The target is a DUF5580 domain-containing protein from Xenopus laevis.

Target sequence (residues named without a prefix): MCQPQRNIRPASEPVLHHSKQSSSIDQETWIDRFKKLENALQLCQIENSGMVEKEKAKCLIHNYNLIYNLSISPVKITEALQKFSSGQNAQLDPILLYLKEL

Starting antibody Fv (heavy chain H: and light chain L:, each numbered sequentially): VH: QVQLVQSGAEVKKPGASVKVSCKASGYTFTYDLITWVRQAPGQGLEWMGWIFLNVDATNYAQRLQGRVTMTTDTSTSTAYMELRSLRSDDTAVYYCARRYATYSSGSYGRPEPWGQGTLVTVSS VL: DIQMTQSPSSLSASVGDRVTITCRASQSISDELNWYQQKPGKAPKLLISAASNLASGVPSRFSGSGSGTDFTLTISSLQPDDFATYYCQQGYTPPKTFGQGTKLEIK

Modelled complex:
């Protein structure tokens, strides 16, 4: 693990191999795919509290990372859950901002 | 409503350090990210880095790595940017800007507001 | 580092004109592009985030488009308050570089 690359979303789309399509407006961007994770976590929040159960958040983040090819480092996911949790609950908005921000 | 107020202009000699403050008012620091940007006279904008509030997480521009430190004091809702080993080409207006987390229906993660800027002049 | 190149570097236009400013990234940045307006002696003001999302309080005559490497800021009908310098910024990867700026002057 020696690359200085730190969570650079890998053009987030392996576009270099599939760039024969010249239309970028037809492709779902990384941000569009990340919004699917945002929406899922928002739907799971505890009674509009801005909190989600930590284990549920962990499961959703890892699943959406895989399903939607978000390429978020497992280390960064672990850090987010450690930094922004209180007891068994995770704070939704700071986790999402942290995972989104490089 | 929400404002970022920066410390006043400073004049420094080469080799010195400067610490610019950015105080938030109209809200309490919670889960914000403060970005620092500078602008040399007559030049464009240069991203310096960010600090994530309430956690010890920072990210600095590589060309400034080793000379810059960003910190916060949550009890006074103040962020700080310290630049060490100053050179004449560090003369610039230094800005702080807030990115804040809100629920998904709003201005999530937008870089606003900005502080008024702090002129730092480095001259012998 | 991702280089952001704006075109044109300056332009002159009249009130009521349609103005287009472009920003090109040296590699794909998805839609992670912000547009700012800056007037002399003032901090930059966010106009558009995520390529096309209008910031709060920004007039609807401003619009943004693009994805990947090519982005456009459009002012549909130029007003006197719009004469300023405009910057794009990529938010995709650190350092989150800015374009060199486009100065929009009254003709």

All structures and binding changes described here are computational predictions, not experimental observations.

Step 1. The starting design is the first template. What happens with H:Ala57 to Leu, H:Ser104 to Gly and H:Gly106 to Arg?

Prediction: Predicted affinity increases greatly, and this variant becomes the template. In CDR-H2, H:Ala57 only grazes Tyr98, whereas leucine lies against Glu79, Lys83, Phe84 and Tyr98. In CDR-H3, H:Gly104 makes no lasting contact and H:Arg106 brushes Glu38. Covering the aromatic patch plausibly helps, but the pose also shifts and no mutation is tested alone.

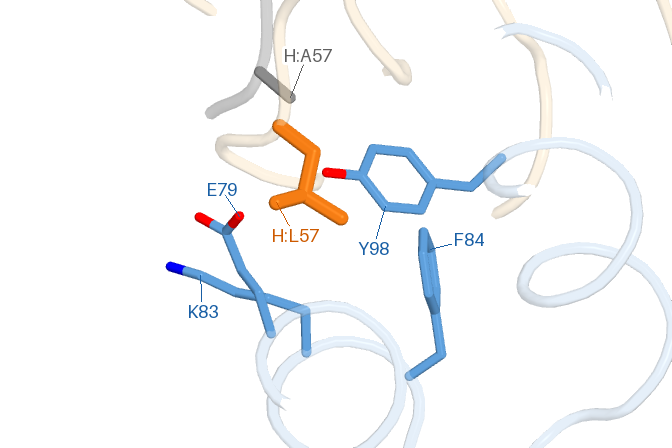
H:Ala57 to Leu beside Glu79, Lys83, Phe84 and Tyr98, with the old side chain gray, the new one orange and target residues blue. Each close-up shows one of several predicted models, with close polar atoms joined by dashes; the text counts only contacts that most of the models share.

Step 2. What follows from H:Tyr31 to Thr, H:Asp56 to Gln and H:Ser105 to Lys?

Prediction: Predicted affinity is essentially unchanged, so the template stays. In CDR-H1, threonine gives up tyrosine's hydrogen bond to Gln91 but keeps Pro94 and adds Phe84, perhaps an even trade. H:Gln56 loses a faint contact with Lys83, and H:105 remains unengaged.

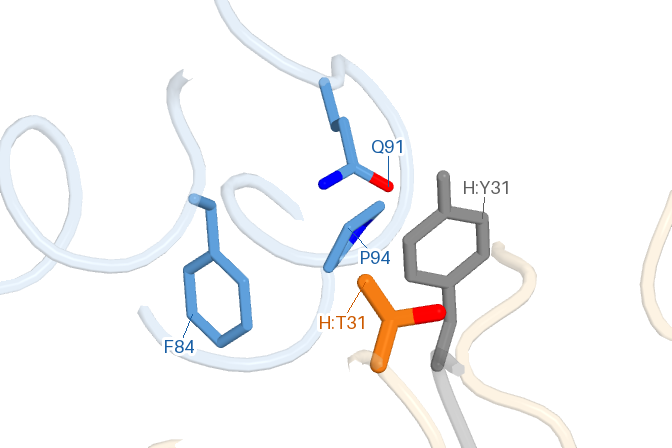
H:Tyr31 to Thr, with Phe84, Gln91 and Pro94.

Step 3. How do H:Phe29 to Ser, H:Thr30 to Glu and H:Ser105 to Arg fare?

Prediction: They are expected to enhance affinity and are carried forward. H:Glu30 in CDR-H1 gains a light touch on Gln91, while the other two positions make no steady contact before or after. The contacts do not explain the gain.

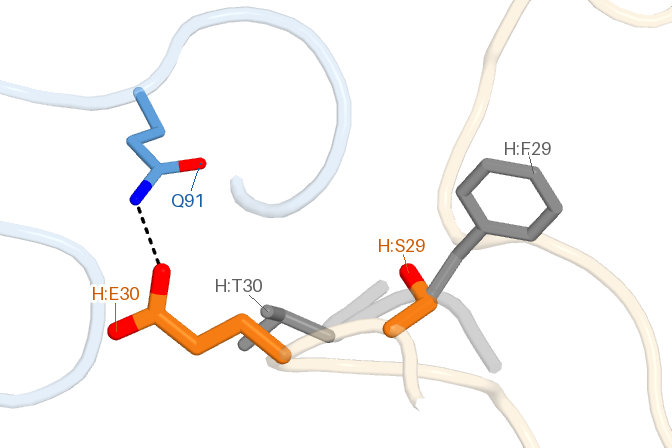
H:Thr30 to Glu and H:Phe29 to Ser, with Gln91.

Step 4. What about H:Tyr31 to His, H:Thr102 to Arg, H:Tyr103 to Pro and H:Gly104 to Ala?

Prediction: Predicted affinity decreases sharply, and the template is kept. H:Tyr103 in CDR-H3 rests against Phe34, Glu38, Asp93, Leu96, Leu97 and Lys100, and its backbone hydrogen-bonds to Asp93. Proline, lacking both an aromatic ring and a backbone NH, merely grazes Asp93. The pose shifts, and H:Arg106 loses its salt bridge to Asp93. Since H:His31 retains Phe84 and Pro94, the CDR-H3 changes seem the likelier cause.

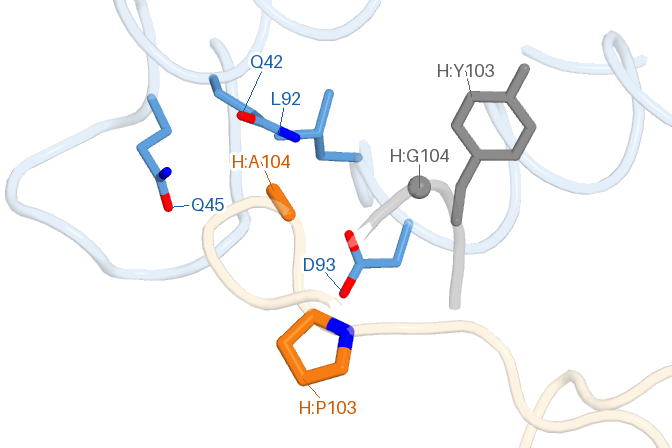
H:Tyr103 to Pro and H:Gly104 to Ala near Gln42, Gln45, Leu92 and Asp93, with the old binder laid onto the new pose.

Step 5. What comes of H:Arg99 to Leu, L:Ser30 to His, L:Tyr92 to Ile and L:Pro94 to Ile?

Prediction: This set is expected to reduce affinity greatly and is dropped. In the template's CDR-L3, L:Tyr92 contacts Ile31 and L:Pro94 meets Glu101 and Leu102; the other two residues touch the target only lightly. The variant cannot be placed reliably, so its contacts are unknown.

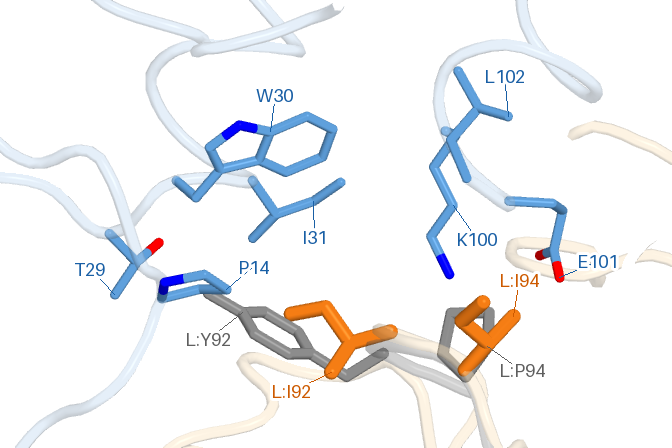
L:Tyr92 to Ile and L:Pro94 to Ile, overlaid on the earlier pose near Ile31, Glu101 and Leu102.

Step 6. What is the effect of H:Val55 to Thr, H:Tyr100 to Pro, H:Glu112 to Ile and L:Lys96 to Arg?

Prediction: Predicted affinity increases, and all four enter the template. L:Arg96 in CDR-L3 keeps the salt bridge to Glu101 and adds packing against it, although the like-charged Lys100 remains close. H:Thr55 keeps Phe84 but loses Lys83, H:Pro100 still skims Leu97, and H:112 stays unengaged. Elsewhere, H:Tyr31 gains a hydrogen bond to the Lys83 backbone and H:Arg99 settles against Leu97. The broad guanidinium of L:Arg96 may suit Glu101, but its contribution is not isolated.

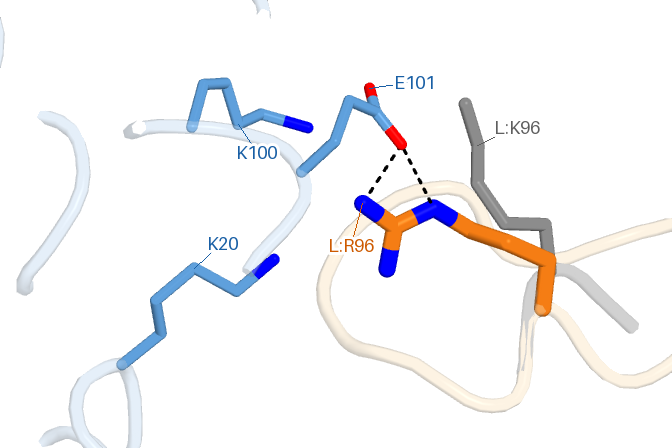
L:Lys96 to Arg, with Lys20, Lys100 and Glu101.

Step 7. How does the design respond to H:Phe52 to Asn, H:Asn59 to Pro and H:Arg99 to Lys?

Prediction: A large decrease in affinity is predicted, so the template stands. There, H:Phe52 nestles among Phe84, Leu97 and Tyr98, H:Asn59 hydrogen-bonds to the Glu101 backbone, and H:Arg99 leans on Leu97. No dependable pose emerges for the variant, but small, polar asparagine probably suits that hydrophobic patch poorly.

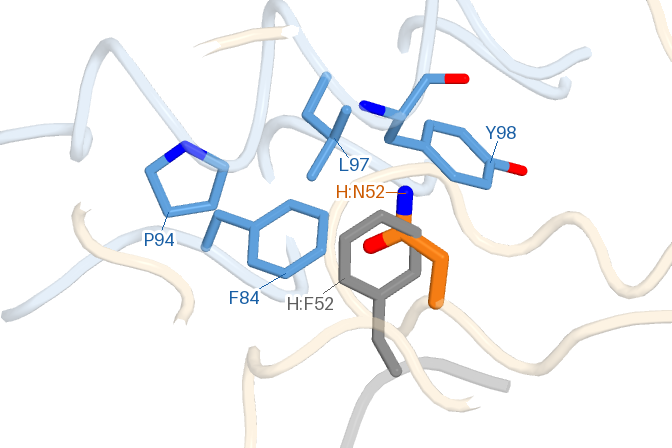
H:Phe52 to Asn, overlaid on the earlier pose near Phe84, Pro94, Leu97 and Tyr98.

Step 8. What happens with H:Leu33 to Asn, H:Tyr103 to His, L:Gln27 to Trp and L:Arg96 to Glu?

Prediction: Predicted affinity decreases steeply, and none is kept. The mutations replace the residues holding Leu97 (H:Leu33), the broad CDR-H3 patch (H:Tyr103) and Glu101 (L:Arg96); L:Gln27 has no contact to lose. The new pose is uncertain, though glutamate at L:96 would presumably repel Glu101.

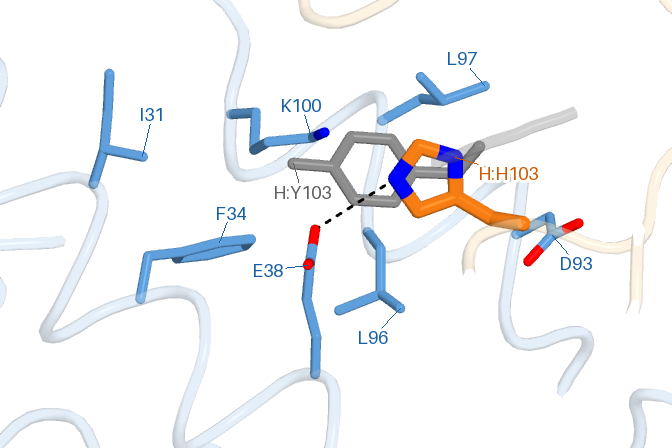
H:Tyr103 to His, with Phe34, Glu38, Asp93, Leu96, Leu97 and Lys100.

Step 9. What follows from H:Leu57 to Tyr, L:Glu32 to Asp and L:Thr93 to Asn?

Prediction: They are expected to reduce affinity greatly, leaving the template unchanged. H:Tyr57 keeps Lys83 and Tyr98 but loses Phe84. L:Asp32 in CDR-L1 preserves the salt bridge to Lys100, while L:Asn93 loses faint contacts with Lys20 and Leu102. The larger ring may fit less well, but these modest changes explain the drop only partly.

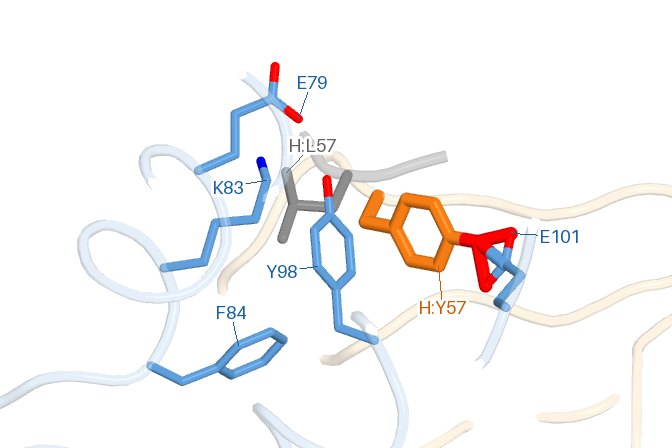
H:Leu57 to Tyr, with Lys83, Phe84 and Tyr98.

Step 10. How do H:Glu30 to His, H:Leu33 to Trp, H:Ala101 to Tyr and H:Tyr103 to Met fare?

Prediction: Predicted affinity decreases greatly, and the variant is set aside. In the template, H:Glu30 hydrogen-bonds to Gln91, H:Leu33 meets Leu97 and H:Ala101 sits against Pro94. Bulky rings may crowd the latter two sites while the H:Tyr103 ring is lost, but no trustworthy pose is available to show this.

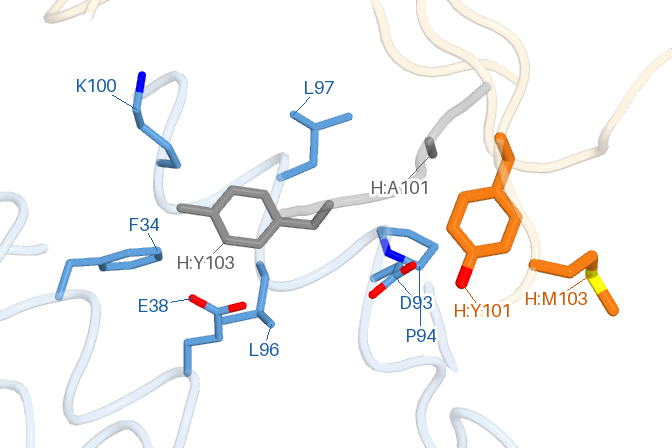
H:Tyr103 to Met and H:Ala101 to Tyr, overlaid on the earlier pose near Phe34, Asp93, Pro94 and Leu97.

Step 11. What about H:Leu57 to Ile, H:Thr102 to Val, L:Ser28 to Glu and L:Ser30 to Asn?

Prediction: The template stays, because predicted affinity decreases sharply. H:Ile57 keeps leucine's partners and adds Glu79, and the other new residues make only glancing contacts. H:Tyr103 gains a hydrogen bond to Glu38. However, H:Leu33 and H:Arg99 lose their packing with Leu97, L:Pro94 loses Leu102, and H:Asp56 approaches the like-charged Glu79. These indirect effects may account for the loss.

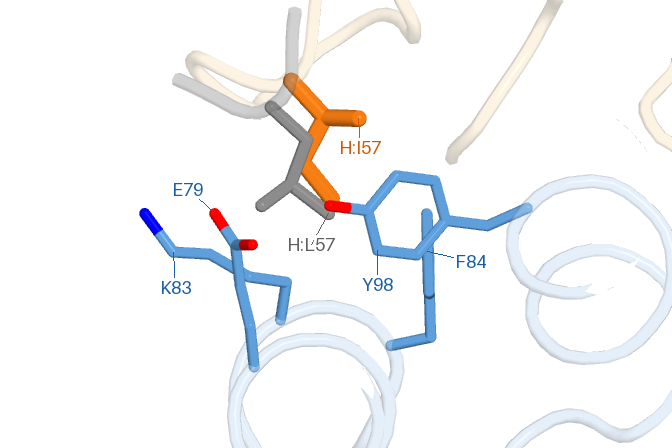
H:Leu57 to Ile, with Glu79, Lys83, Phe84 and Tyr98.

Step 12. What comes of H:Tyr31 to Asp, H:Ala101 to Ile and L:Gln27 to Met?

Prediction: This combination is expected to reduce affinity strongly and is discarded. H:Tyr31 bonds to the Lys83 backbone and covers Phe84, Gln91 and Pro94, whereas aspartate just reaches Gln91. H:Ile101 keeps Pro94, and L:27 remains unengaged. H:Phe52 and H:Thr55 gain contacts, but H:Leu33 and H:Arg99 lose Leu97 and H:Asp56 loses its salt bridge to Lys83. Both the missing ring and the added bulk could contribute.

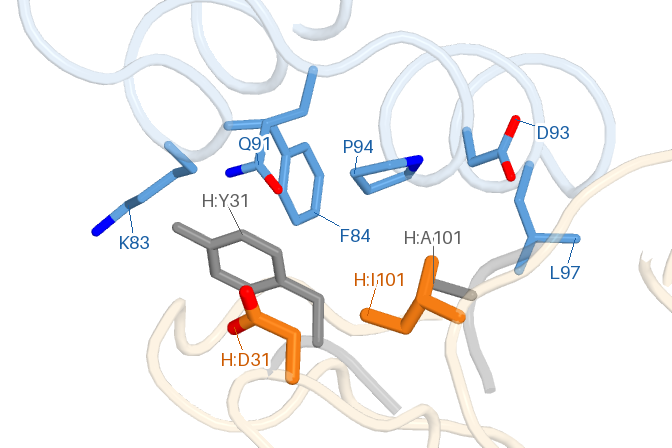
H:Tyr31 to Asp and H:Ala101 to Ile, with Lys83, Phe84, Gln91 and Pro94.

Step 13. What is the effect of H:Glu30 to Lys, H:Pro100 to Lys, H:Arg106 to Asp and L:Thr93 to Ser?

Prediction: Predicted affinity decreases, so the template is retained. The charge reversals remove the H:Glu30 hydrogen bond to Gln91 and the H:Arg106 salt bridge to Asp93, a plausible cause. H:Lys100 skims Leu97 as proline does, and L:Ser93 loses only marginal contacts.

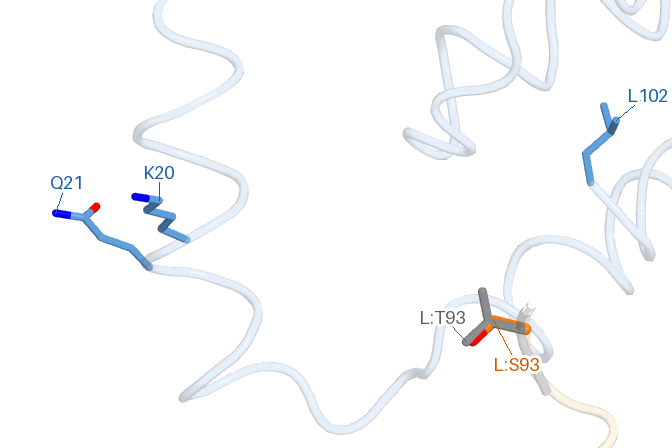
L:Thr93 to Ser, with Lys20, Gln21 and Leu102.

Step 14. How does the design respond to H:Tyr31 to Asn, H:Ala101 to Ile and L:Ser30 to Gly?

Prediction: Predicted affinity decreases by a wide margin, and nothing is carried forward. H:Asn31 retains only a trace of contact with Gln91, and L:Gly30 no longer brushes Ile31. H:Ile101 adds Asp93 to Pro94, but H:Tyr103 loses its backbone bond to Asp93. H:Leu33 and H:Arg99 lose Leu97 as in step 12, yet both steps change H:31 and H:101 together, so their effects cannot be separated.

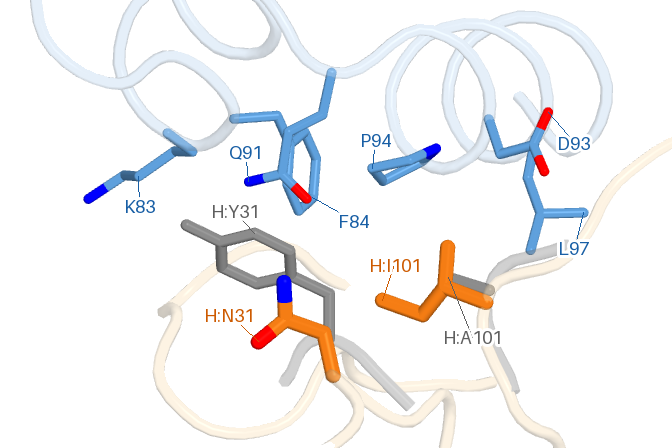
H:Tyr31 to Asn and H:Ala101 to Ile, with Phe84, Gln91, Asp93 and Pro94.

Step 15. What happens with H:Leu33 to Gln, H:Phe52 to Ile, H:Leu57 to Asp and L:Glu32 to Ser?

Prediction: They are expected to reduce affinity and are not adopted. The antibody takes a different pose, with these positions leaving Lys83, Phe84, Leu97, Tyr98 and Lys100. H:Gln33 and H:Ile52 now meet Ile67, H:Asp57 hydrogen-bonds to Tyr64 and Tyr68, and L:Ser32 grazes Asn69. The more polar surface probably no longer matches the original hydrophobic patch.

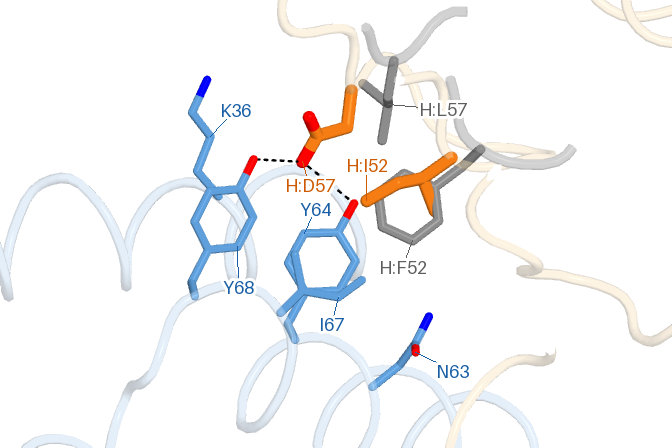
H:Leu57 to Asp and H:Phe52 to Ile near Tyr64, Ile67 and Tyr68, with the old binder laid onto the new pose.

Step 16. What follows from H:Tyr103 to Gln, L:Glu32 to Tyr and L:Thr93 to Ser?

Prediction: A decrease in affinity is predicted, and the template holds. H:Gln103 and L:Ser93 make no steady contact. L:Tyr32 trades the Lys100 salt bridge for contact with Ile31 and a hydrogen bond to Lys35. The pose shifts, breaking polar links from H:Asn59, H:Arg106 and L:Gly91, and the new contacts apparently do not compensate.

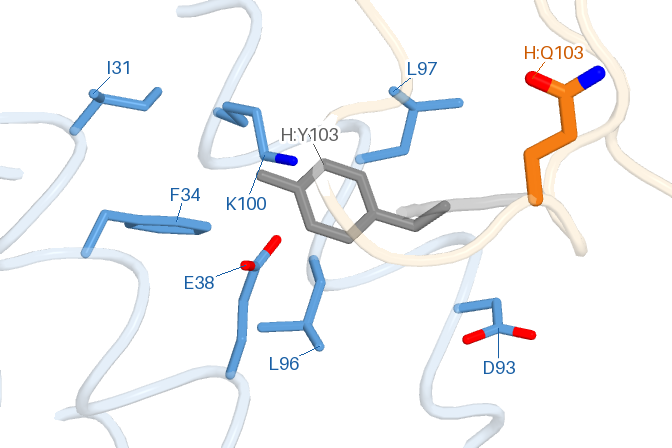
H:Tyr103 to Gln, with Phe34, Glu38, Asp93, Leu96, Leu97 and Lys100.

Step 17. How do H:Ala101 to Tyr, L:Glu32 to Gln and L:Arg96 to Tyr fare?

Prediction: Predicted affinity decreases greatly, and the template remains. The light-chain mutations remove the charges that pair with Lys100 and Glu101, and tyrosine may be too large where H:Ala101 meets Pro94. With the variant's pose unresolved, both explanations are tentative.

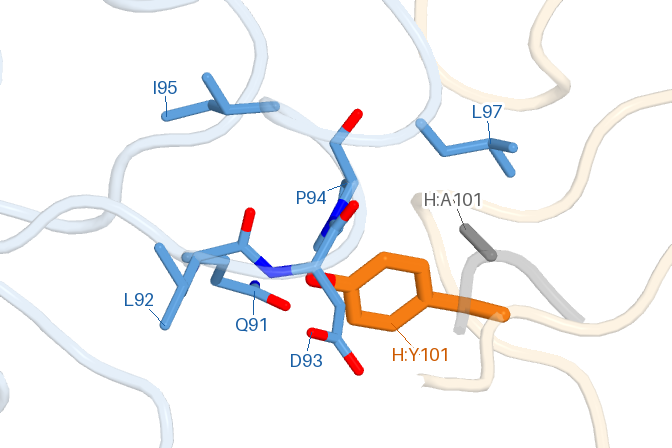
H:Ala101 to Tyr, overlaid on the earlier pose near Asp93, Pro94 and Leu97.

The best design is the template from step 6, which combines the mutations of steps 1, 3 and 6. Its interface is modelled with confidence, and its predicted affinity is far above that of the start.

Final sequence: VH: QVQLVQSGAEVKKPGASVKVSCKASGYTSEYDLITWVRQAPGQGLEWMGWIFLNTDLTNYAQRLQGRVTMTTDTSTSTAYMELRSLRSDDTAVYYCARRPATYGRRSYGRPIPWGQGTLVTVSS VL: DIQMTQSPSSLSASVGDRVTITCRASQSISDELNWYQQKPGKAPKLLISAASNLASGVPSRFSGSGSGTDFTLTISSLQPDDFATYYCQQGYTPPRTFGQGTKLEIK

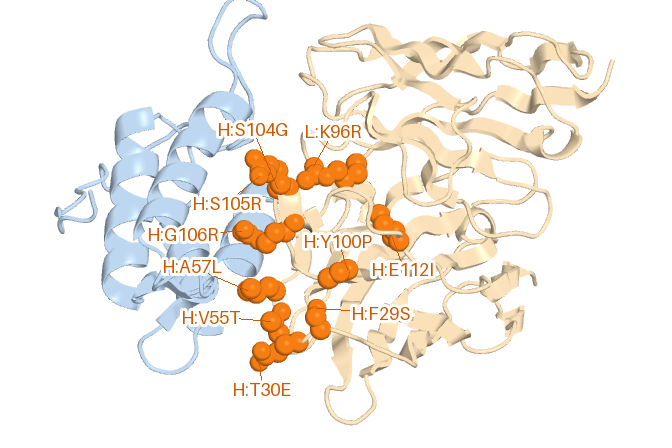
The final complex, with the target pale blue, the binder pale orange and side chains that differ from the start as orange spheres.

The predictions favor aromatic and aliphatic cover for the target's Phe84, Pro94, Leu97 and Tyr98, supplied by H:Tyr31, H:Leu33, H:Trp50, H:Phe52 and H:Leu57, although threonine appears tolerated at H:31. In CDR-H3 they favor a small H:Ala101 and a tyrosine at H:103 that reaches Phe34, Leu96 and Leu97. Around this core they favor complementary charges: H:Arg106 with Asp93, H:Asp56 with Lys83, L:Glu32 with Lys100 and L:Arg96 with Glu101. Because the mutations come in groups, each preference is an inference. Together, the predictions argue against small polar residues at H:33 or H:52, aspartate or asparagine at H:31, bulk at H:101, replacing H:Leu57 or H:Tyr103, and removing or reversing the charges at H:106, L:32 and L:96.